Biochemist: The target is a heavy-metal-associated domain-containing protein from Acidithiobacillus, with this sequence: MVHAASATSIFKVPSMSCGDKACETAIYIALHRMPGVEHIRIDDMKRTVTVTYDSKKMSAPVLLRTFQRIGYPASLVHG

The starting binder is an antibody Fv: VH: DVQLKQSGPGLVQPSQSLSITCTVSGFSLSTSVIHWVRQSPGKGLEWLGVIMPGGMTLYNAAFISRLTISKDNSKSQVFFKMNSLQANDTGIYYCGRTENRSGIAYWGQGTSVTVSS VL: DIQMTQTTSSLSASLGDRVTISCRASQDVYGRLNWYQQKPDGTVKLLIYYASNLASGVPSRFSGSGSGTDYSLTISNLEQEDIATYFCQQGEGLPLTFGGGTKLEIK

The two are predicted to dock like this:
Amino acid sequence: MVHAASATSIFKVPSMSCGDKACETAIYIALHRMPGVEHIRIDDMKRTVTVTYDSKKMSAPVLLRTFQRIGYPASLVHG
Amino acid sequence: DVQLKQSGPGLVQPSQSLSITCTVSGFSLSTSVIHWVRQSPGKGLEWLGVIMPGGMTLYNAAFISRLTISKDNSKSQVFFKMNSLQANDTGIYYCGRTENRSGIAYWGQGTSVTVSS
Amino acid sequence: DIQMTQTTSSLSASLGDRVTISCRASQDVYGRLNWYQQKPDGTVKLLIYYASNLASGVPSRFSGSGSGTDYSLTISNLEQEDIATYFCQQGEGLPLTFGGGTKLEIK
């Protein structure tokens, strides 16, 4: 069986302060265009973002830098 | 005391550009979400776009071809520019700040814009 | 686009009355529904966010309720300062969209 190279990381994003789709959409667009990103789940109430990605193309440190670049500093909680 | 203070012209000729500056105080622009909304007799309140803390912008598709939102964090200023104005662009234009999972919690005083026909 | 409908465009009531303003969305907005007050001079104030949460500094006589596609703003014990137009706004989809407004007058 070919093993999938997918990984999942959960990020805490304390500055996620909007309660509407604009904030979620901006974060989604920024992450979705990154290489290897497969799935993004945003939980506005918990201020978390869960990213599933191809570990051959993407990593948690790169995703952390992406969060910083778009103005939503994050920390890795899991993965 | 959070404030958003707007400046810009009140009367615009057809096909010209509208520029509005929203100067903010009482909060950091670099961590803030700033929306633009207009109110017109024909369309009521319309969301125009938003600038995110890192400078990313999202625009209402109806305006994306002629609208630019930008900012200067060091000057605490958000810039709104809309090109090719026509009579139906007449209305009141607002900037507003989202806070802590609330809607647009703080609004500028509005800029009344008339496009002569 | 998610259409927001306020079927009552104007409403007249007496001081001390309880009034309810309705707002309907064209699809489920999952409680991402805000209410704003626009005074006659054009100033706009957030009243309610996430359907039922009272914004900071807003009197407790204002309340919001609803779910799915149907939402309401209630003003109890109506006061003179409540003369304004009230707008609902959905935050579930882009573009963000507003209801047409309900103008409240005190007779």

Where do they meet?

Structural biologist: The site covers the target's loop from Met16 to Asp20, the helix from Lys21 to Ala30, a patch of Asp44, Met45 and Arg47, and the stretch from Arg69 to Tyr72. All structures and outcomes here are computed predictions, not laboratory measurements. Antibody residues carry HC or LC for the heavy or light chain, each numbered sequentially; residues without a prefix are the target's.

Biochemist: What does LC G91I/L94Y do?

Structural biologist: It is predicted to be severely damaging. In the starting design, LC Gly91 makes a backbone hydrogen bond with Lys21, and LC Leu94 rests against Lys21, Ala22 and Thr25. Larger side chains might crowd the start of this helix, but the variant cannot be placed reliably. The starting design remains the parent sequence, the best so far, on which each variant is built.

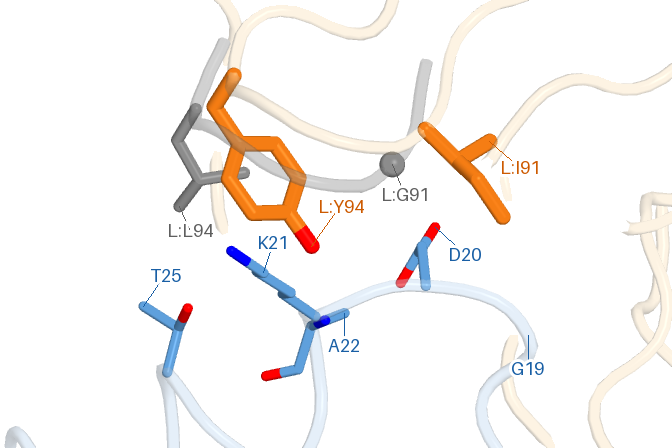
LC G91I/L94Y is shown near Lys21, Ala22 and Thr25, with old side chains gray, new ones orange and target residues blue. Each close-up shows one of several predicted models, with close polar atoms joined by dashes; the description keeps to bonds found in a majority of the models.

Biochemist: And HC M52L/M56F/E99N with LC G91S?

Structural biologist: That comes out far behind in the prediction. In the parent sequence, HC Met52 lies against Cys23, Ala26 and Tyr72, HC Met56 meets Ala26, and HC Glu99 grazes Ser17. Flexible methionines may fit this surface better, but with no dependable model of the new complex, the cause stays open.

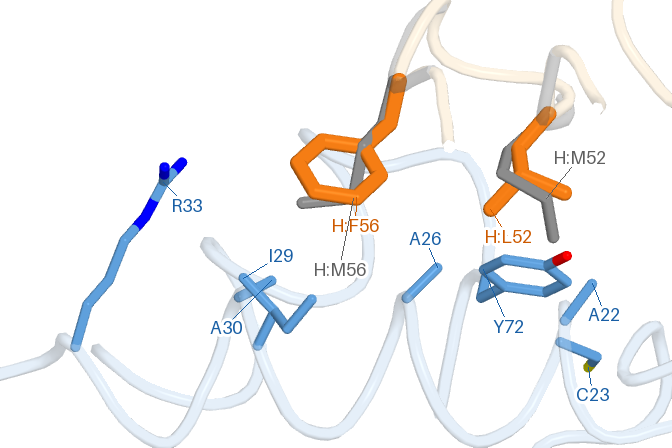
HC M52L/M56F appears with Cys23, Ala26, Ile29 and Tyr72.

Biochemist: What about HC T57V/I104R?

Structural biologist: It is a predicted gain and becomes the parent sequence. Neither position holds a consistent contact with the target, before or after. Elsewhere, HC Val33 now meets Cys18, while HC Asn100 loses its hydrogen bond to Arg47 and HC Arg101 its packing against Met45. The effect may be indirect; the contacts alone don't explain it.

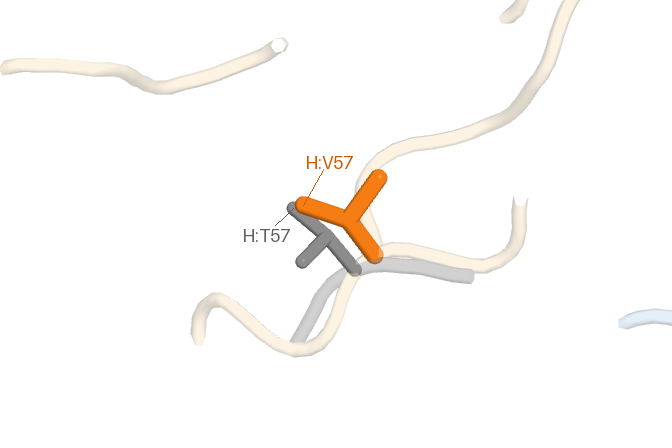
HC T57V is shown, with no target residue close enough to draw.

Biochemist: How does HC E99Q/N100I with LC N53R/G93D fare?

Structural biologist: The modelled interaction gets stronger, and all four changes are carried forward. HC Ile100 keeps the asparagine's backbone hydrogen bond with Ser17 and adds packing against Cys18 and Gly19. HC Gln99, LC Arg53 and LC Asp93 only brush Ser17, Met45 and Lys21, respectively. Nonpolar cover for the cysteine loop is a plausible reason, though no change is isolated.

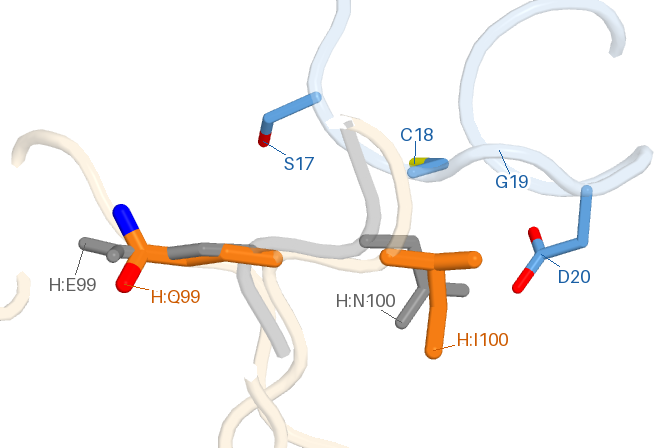
HC E99Q/N100I is drawn beside Ser17, Cys18, Gly19 and Asp20.

Biochemist: What happens with LC E92F/L96F?

Structural biologist: It is predicted to be tolerated, with no advantage, so the parent sequence stays. LC Phe92 leans on Lys21, which the glutamate hardly reaches, and LC Phe96 extends the leucine's Asp20 contact to Lys21 and Ala22. However, LC Leu94 loses its hold on the helix, so one set of contacts seems to replace another.

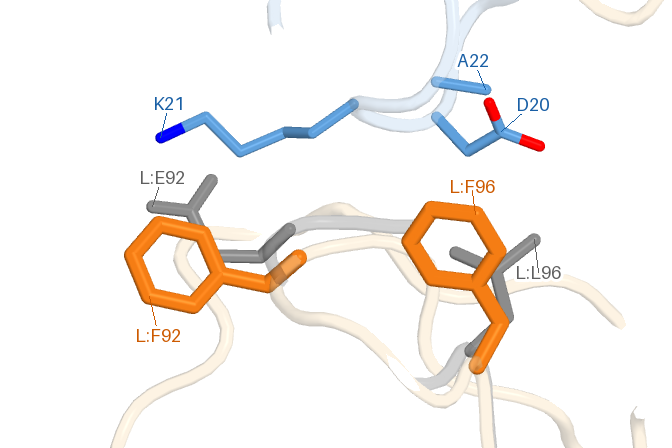
LC E92F/L96F is shown with Asp20, Lys21 and Ala22.

Biochemist: And LC R53K/L94D?

Structural biologist: The calculation strongly disfavors it. LC Asp94 still touches Lys21 but trades the leucine's other packing for hydrogen bonds to Thr25 and the Ala22 backbone. LC Lys53 loses the faint Met45 contact, and HC Met52 and HC Ile100 lose some packing. The new bonds may not repay the cost of stripping water from a carboxylate.

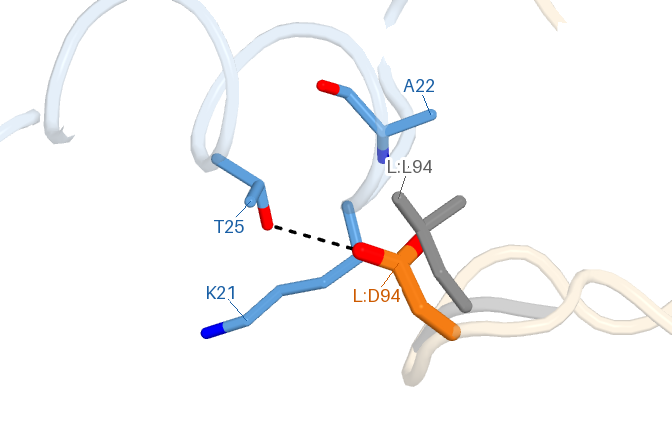
LC L94D appears beside Lys21, Ala22 and Thr25.

Biochemist: What of HC P53F/I100R with LC R53T/D93E?

Structural biologist: It gives a large predicted loss. HC Phe53 adds Gly71 to the proline's Tyr72 contact. HC Arg100 forms a salt bridge with Asp44, but gives up Cys18 and approaches the positive Arg47. Its neighbor HC Arg101 loses hydrogen bonds to the backbones of Ser17 and Met45, which may outweigh the new charge pairing.

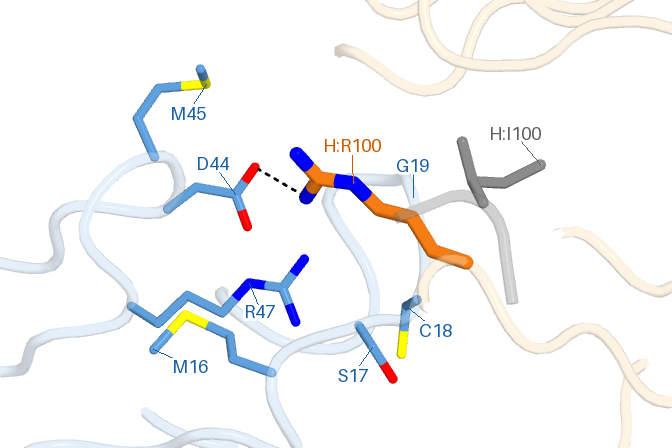
HC I100R is drawn with Ser17, Cys18, Asp44 and Arg47.

Biochemist: How about HC V33K/L58V/R101Y with LC Y50P?

Structural biologist: The modelled interaction gets much weaker. HC Lys33 gains a salt bridge with Asp20, but HC Val58 meets Ala26 instead of Ala22 and Thr25. HC Tyr101 bonds to Asp44 in place of the Ser17 and Met45 backbones, and LC Pro50 loses the tyrosine's contacts with Gly19, Asp44 and Met45. Any of these could contribute.

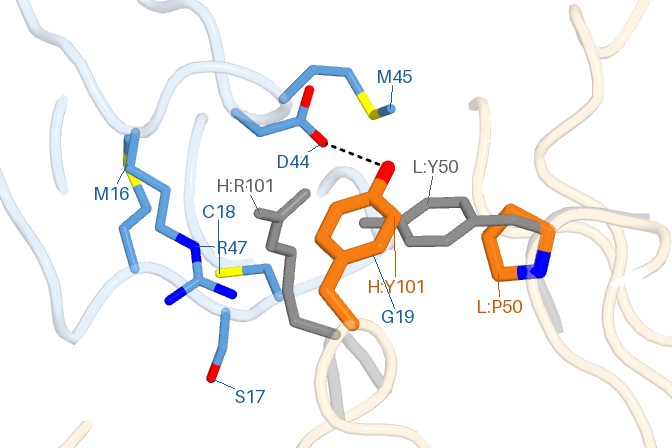
HC R101Y and LC Y50P are shown with Ser17, Gly19, Asp44 and Met45.

Biochemist: And LC D93E/L94M?

Structural biologist: It comes out about level in the prediction and is not kept. LC Glu93, like the aspartate, only grazes Lys21. LC Met94 retains Lys21 and Ala22 but not Thr25, suggesting that another nonpolar side chain of similar size can serve here.

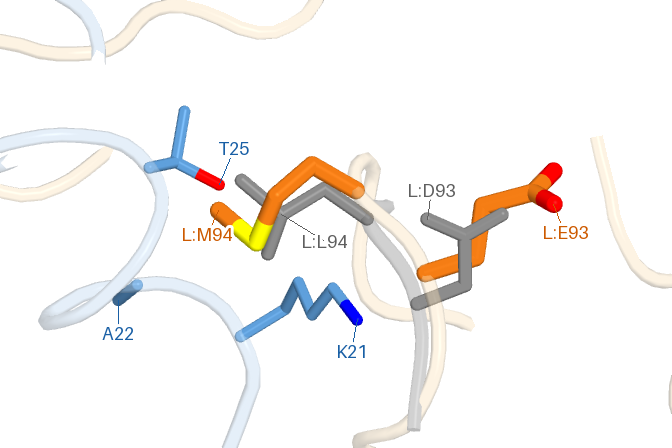
LC D93E/L94M appears with Lys21, Ala22 and Thr25.

Biochemist: What does HC I100N with LC D93G do?

Structural biologist: Restoring those two starting residues is predicted to be damaging. HC Asn100 only skims Ser17, without the isoleucine's backbone bond or its packing against Cys18 and Gly19. LC position 93 scarcely reaches Lys21 either way, so losing the isoleucine is the likelier cause, though unproven.

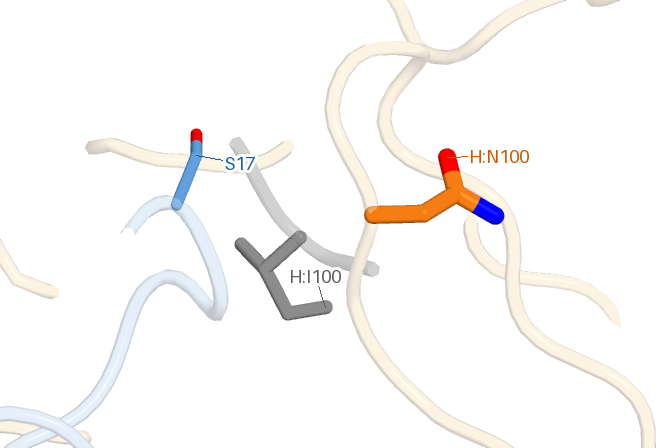
HC I100N is shown near Ser17, with the old binder laid onto the new pose.

Biochemist: And HC V33I/I100M?

Structural biologist: This is disfavored by the calculation. HC Met100 preserves the isoleucine's contacts, but HC Ile33 loosens the valine's contact with Cys18. HC Arg101 also exchanges its bonds to Ser17 and Met45 for one to the Pro14 backbone. Around this loop, shape seems to matter as well as hydrophobicity.

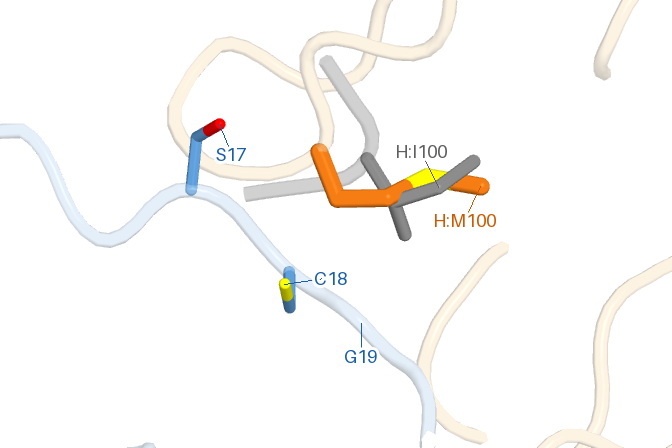
HC I100M is drawn beside Ser17, Cys18 and Gly19.

Biochemist: What about HC M56V/R101Y with LC G91D/L94Q?

Structural biologist: It falls far behind in the prediction. The antibody shifts on the target: HC Val56 meets Arg69 instead of Ala26, Ile29 and Ala30, and LC Gln94 moves along the helix to Ile29. LC Asp91 replaces the backbone bond to Lys21 with a salt bridge, while HC Tyr101 lets go of Ser17. Together, the changes appear to fit the original placement poorly.

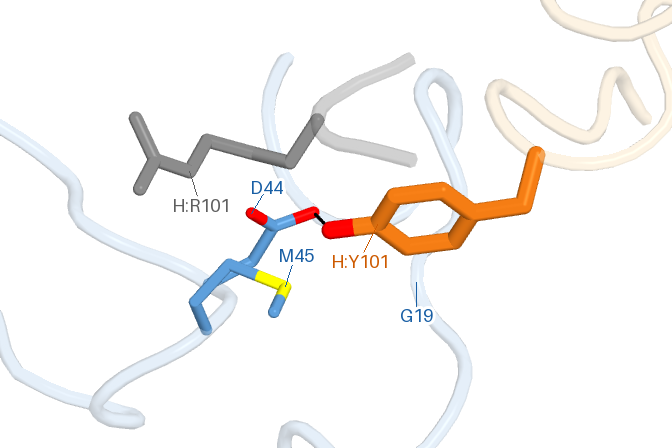
HC R101Y is shown with Gly19, Asp44 and Met45, the old binder overlaid on the new pose.

Biochemist: How does HC M56W/I100L fare?

Structural biologist: The predicted loss is large. In the parent sequence, HC Met56 lies along Ala26, Ile29 and Ala30, and HC Ile100 covers Cys18 and Gly19. Tryptophan's bulk or leucine's different branching could spoil those fits, but no trustworthy arrangement emerges to tell us.

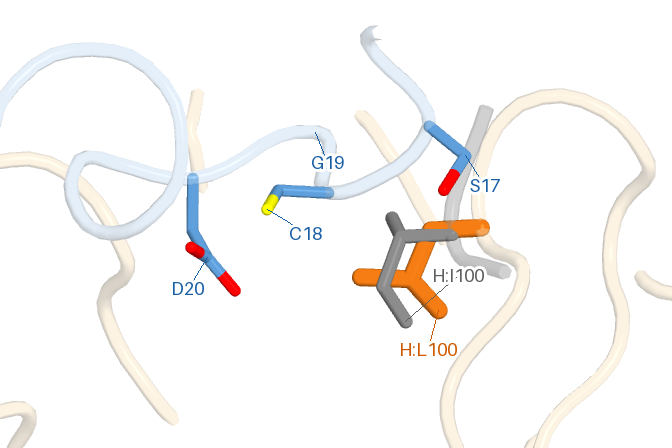
HC I100L appears near Ser17 through Asp20, with the variant laid onto the earlier design's pose.

Biochemist: And HC M52I/G54Y/R101Y with LC G91N?

Structural biologist: It is predicted to be very damaging. HC Ile52 keeps only Ala26, losing Ala22, Cys23 and Tyr72. HC Tyr54 touches Arg69 and Ile70 but lacks the glycine's backbone bond to Ile70. HC Tyr101 keeps the Ser17 bond but not the one to Met45, and LC Asn91 bonds to the Gly19 and Lys21 backbones. The new polar contacts apparently cannot offset the losses.

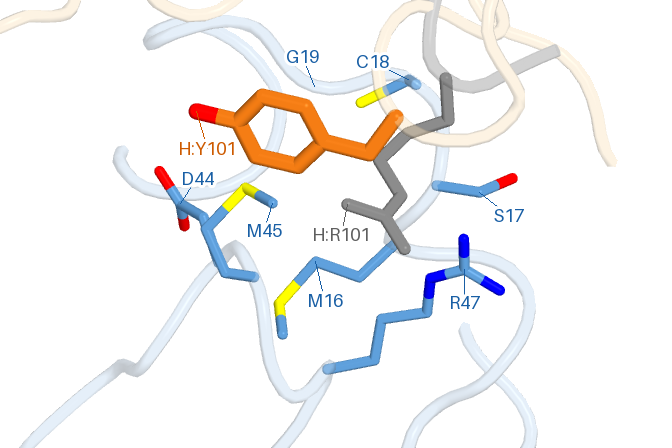
HC R101Y is drawn with Ser17, Gly19, Asp44, Met45 and Arg47.

Biochemist: What happens with HC G54D/R101P?

Structural biologist: The modelled interaction becomes far weaker. HC Asp54 touches Ile70 without the backbone bond. HC Pro101 merely rests against Ser17. Proline has neither a backbone NH nor arginine's reach, which may explain why the bonds to Ser17 and Met45 disappear.

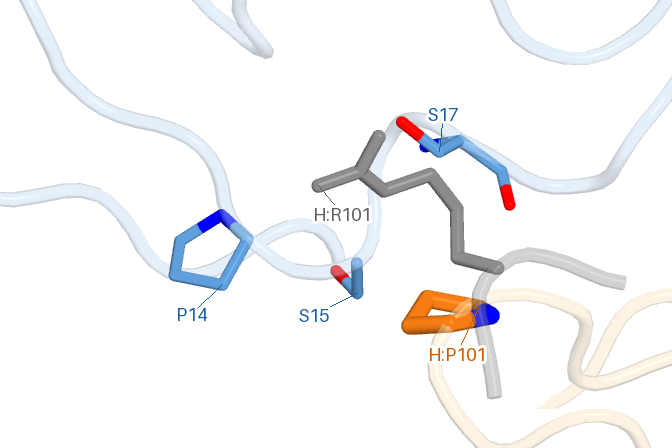
HC R101P is shown with Pro14, Ser15 and Ser17, the old binder superimposed on the new pose.

Biochemist: And HC G54V with LC G91K?

Structural biologist: That is heavily disfavored by the calculation. LC Lys91 keeps the Lys21 backbone bond and adds packing against Gly19 and Asp20. HC Val54 loses the Ile70 bond, as tyrosine and aspartate do, and heavy-chain contacts with Ser17, Cys18 and Tyr72 also go. Glycine may allow a close backbone approach that side chains obstruct.

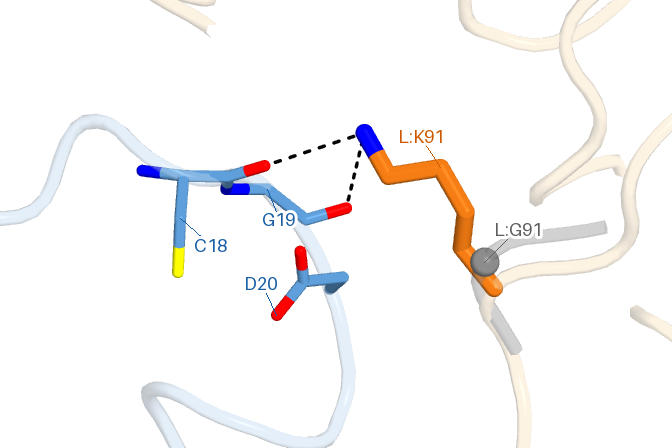
LC G91K appears beside Cys18, Gly19 and Asp20.

Biochemist: What of HC M52L/I100P?

Structural biologist: It comes out behind in the prediction. HC Leu52, like isoleucine there, reaches only Ala26, suggesting that methionine's length helps span the helix and Tyr72. HC Pro100 makes only glancing contact with the cysteine loop, and both it and HC Arg101 lose their backbone bonds to Ser17.

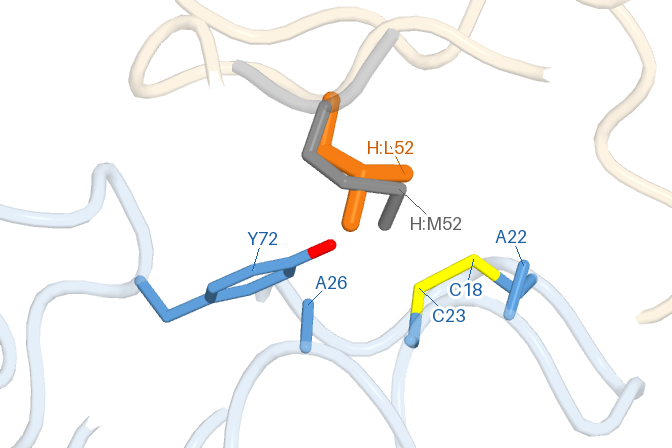
HC M52L is drawn with Ala22, Cys23, Ala26 and Tyr72.

Biochemist: How about HC S102L with LC Y30K?

Structural biologist: It is predicted to be advantageous, and both changes are kept. Neither position has a lasting target contact with its old or new residue. HC Ile100 gains a backbone hydrogen bond with Cys18, so its loop may settle differently, but the contacts don't reveal which change is responsible.

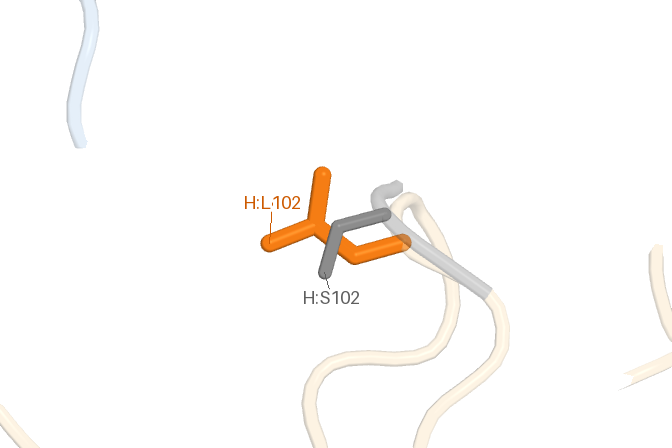
HC S102L is shown, with no target residue near enough to include.

Biochemist: Which design is best overall?

Structural biologist: The one carrying HC T57V/E99Q/N100I/S102L/I104R and LC Y30K/N53R/G93D. It comes out far ahead of the start in the prediction, with a confidently modelled interface. Its sequence is: VH: DVQLKQSGPGLVQPSQSLSITCTVSGFSLSTSVIHWVRQSPGKGLEWLGVIMPGGMVLYNAAFISRLTISKDNSKSQVFFKMNSLQANDTGIYYCGRTQIRLGRAYWGQGTSVTVSS VL: DIQMTQTTSSLSASLGDRVTISCRASQDVKGRLNWYQQKPDGTVKLLIYYASRLASGVPSRFSGSGSGTDYSLTISNLEQEDIATYFCQQGEDLPLTFGGGTKLEIK

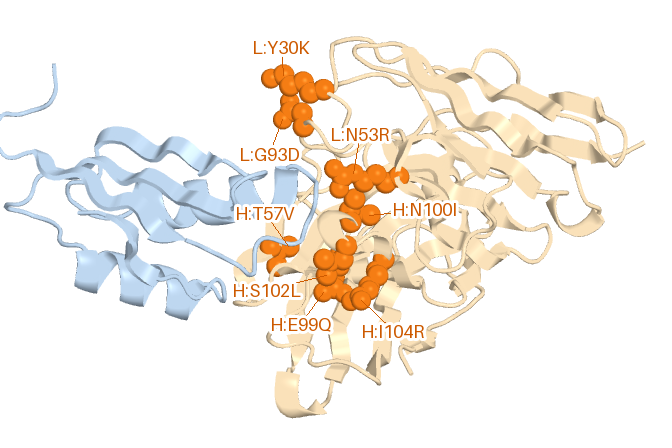
The whole final complex shows the target in pale blue, the binder in pale orange and side chains that differ from the start as orange spheres.

Biochemist: So what does this target want from a binder?

Structural biologist: The predictions favor backbone hydrogen bonds surrounded by well-fitted nonpolar side chains. At the cysteine loop, that means branched HC Val33 and HC Ile100 against Cys18, with HC Arg101 bonding to the backbones of Ser17, Asp44 and Met45 despite the nearby Arg47. Along the helix, they favor flexible HC Met52 and HC Met56, plus HC Leu58 and leucine or methionine at LC position 94. HC Gly54 and LC Gly91 supply backbone bonds to Ile70 and Lys21. Around these, HC Pro53 meets Tyr72, LC Tyr50 covers Gly19, LC Leu96 touches Asp20 and LC Arg32 pairs with Asp44.

The calculations argue against replacing either glycine, HC Ile100 or HC Arg101, and against branching at HC position 52, aromatics at HC position 56 or polar residues at LC position 94. Every variant combines changes, so these individual preferences are inferences. Extra salt bridges do not ensure a predicted gain, while changes just outside the contact surface can bring one.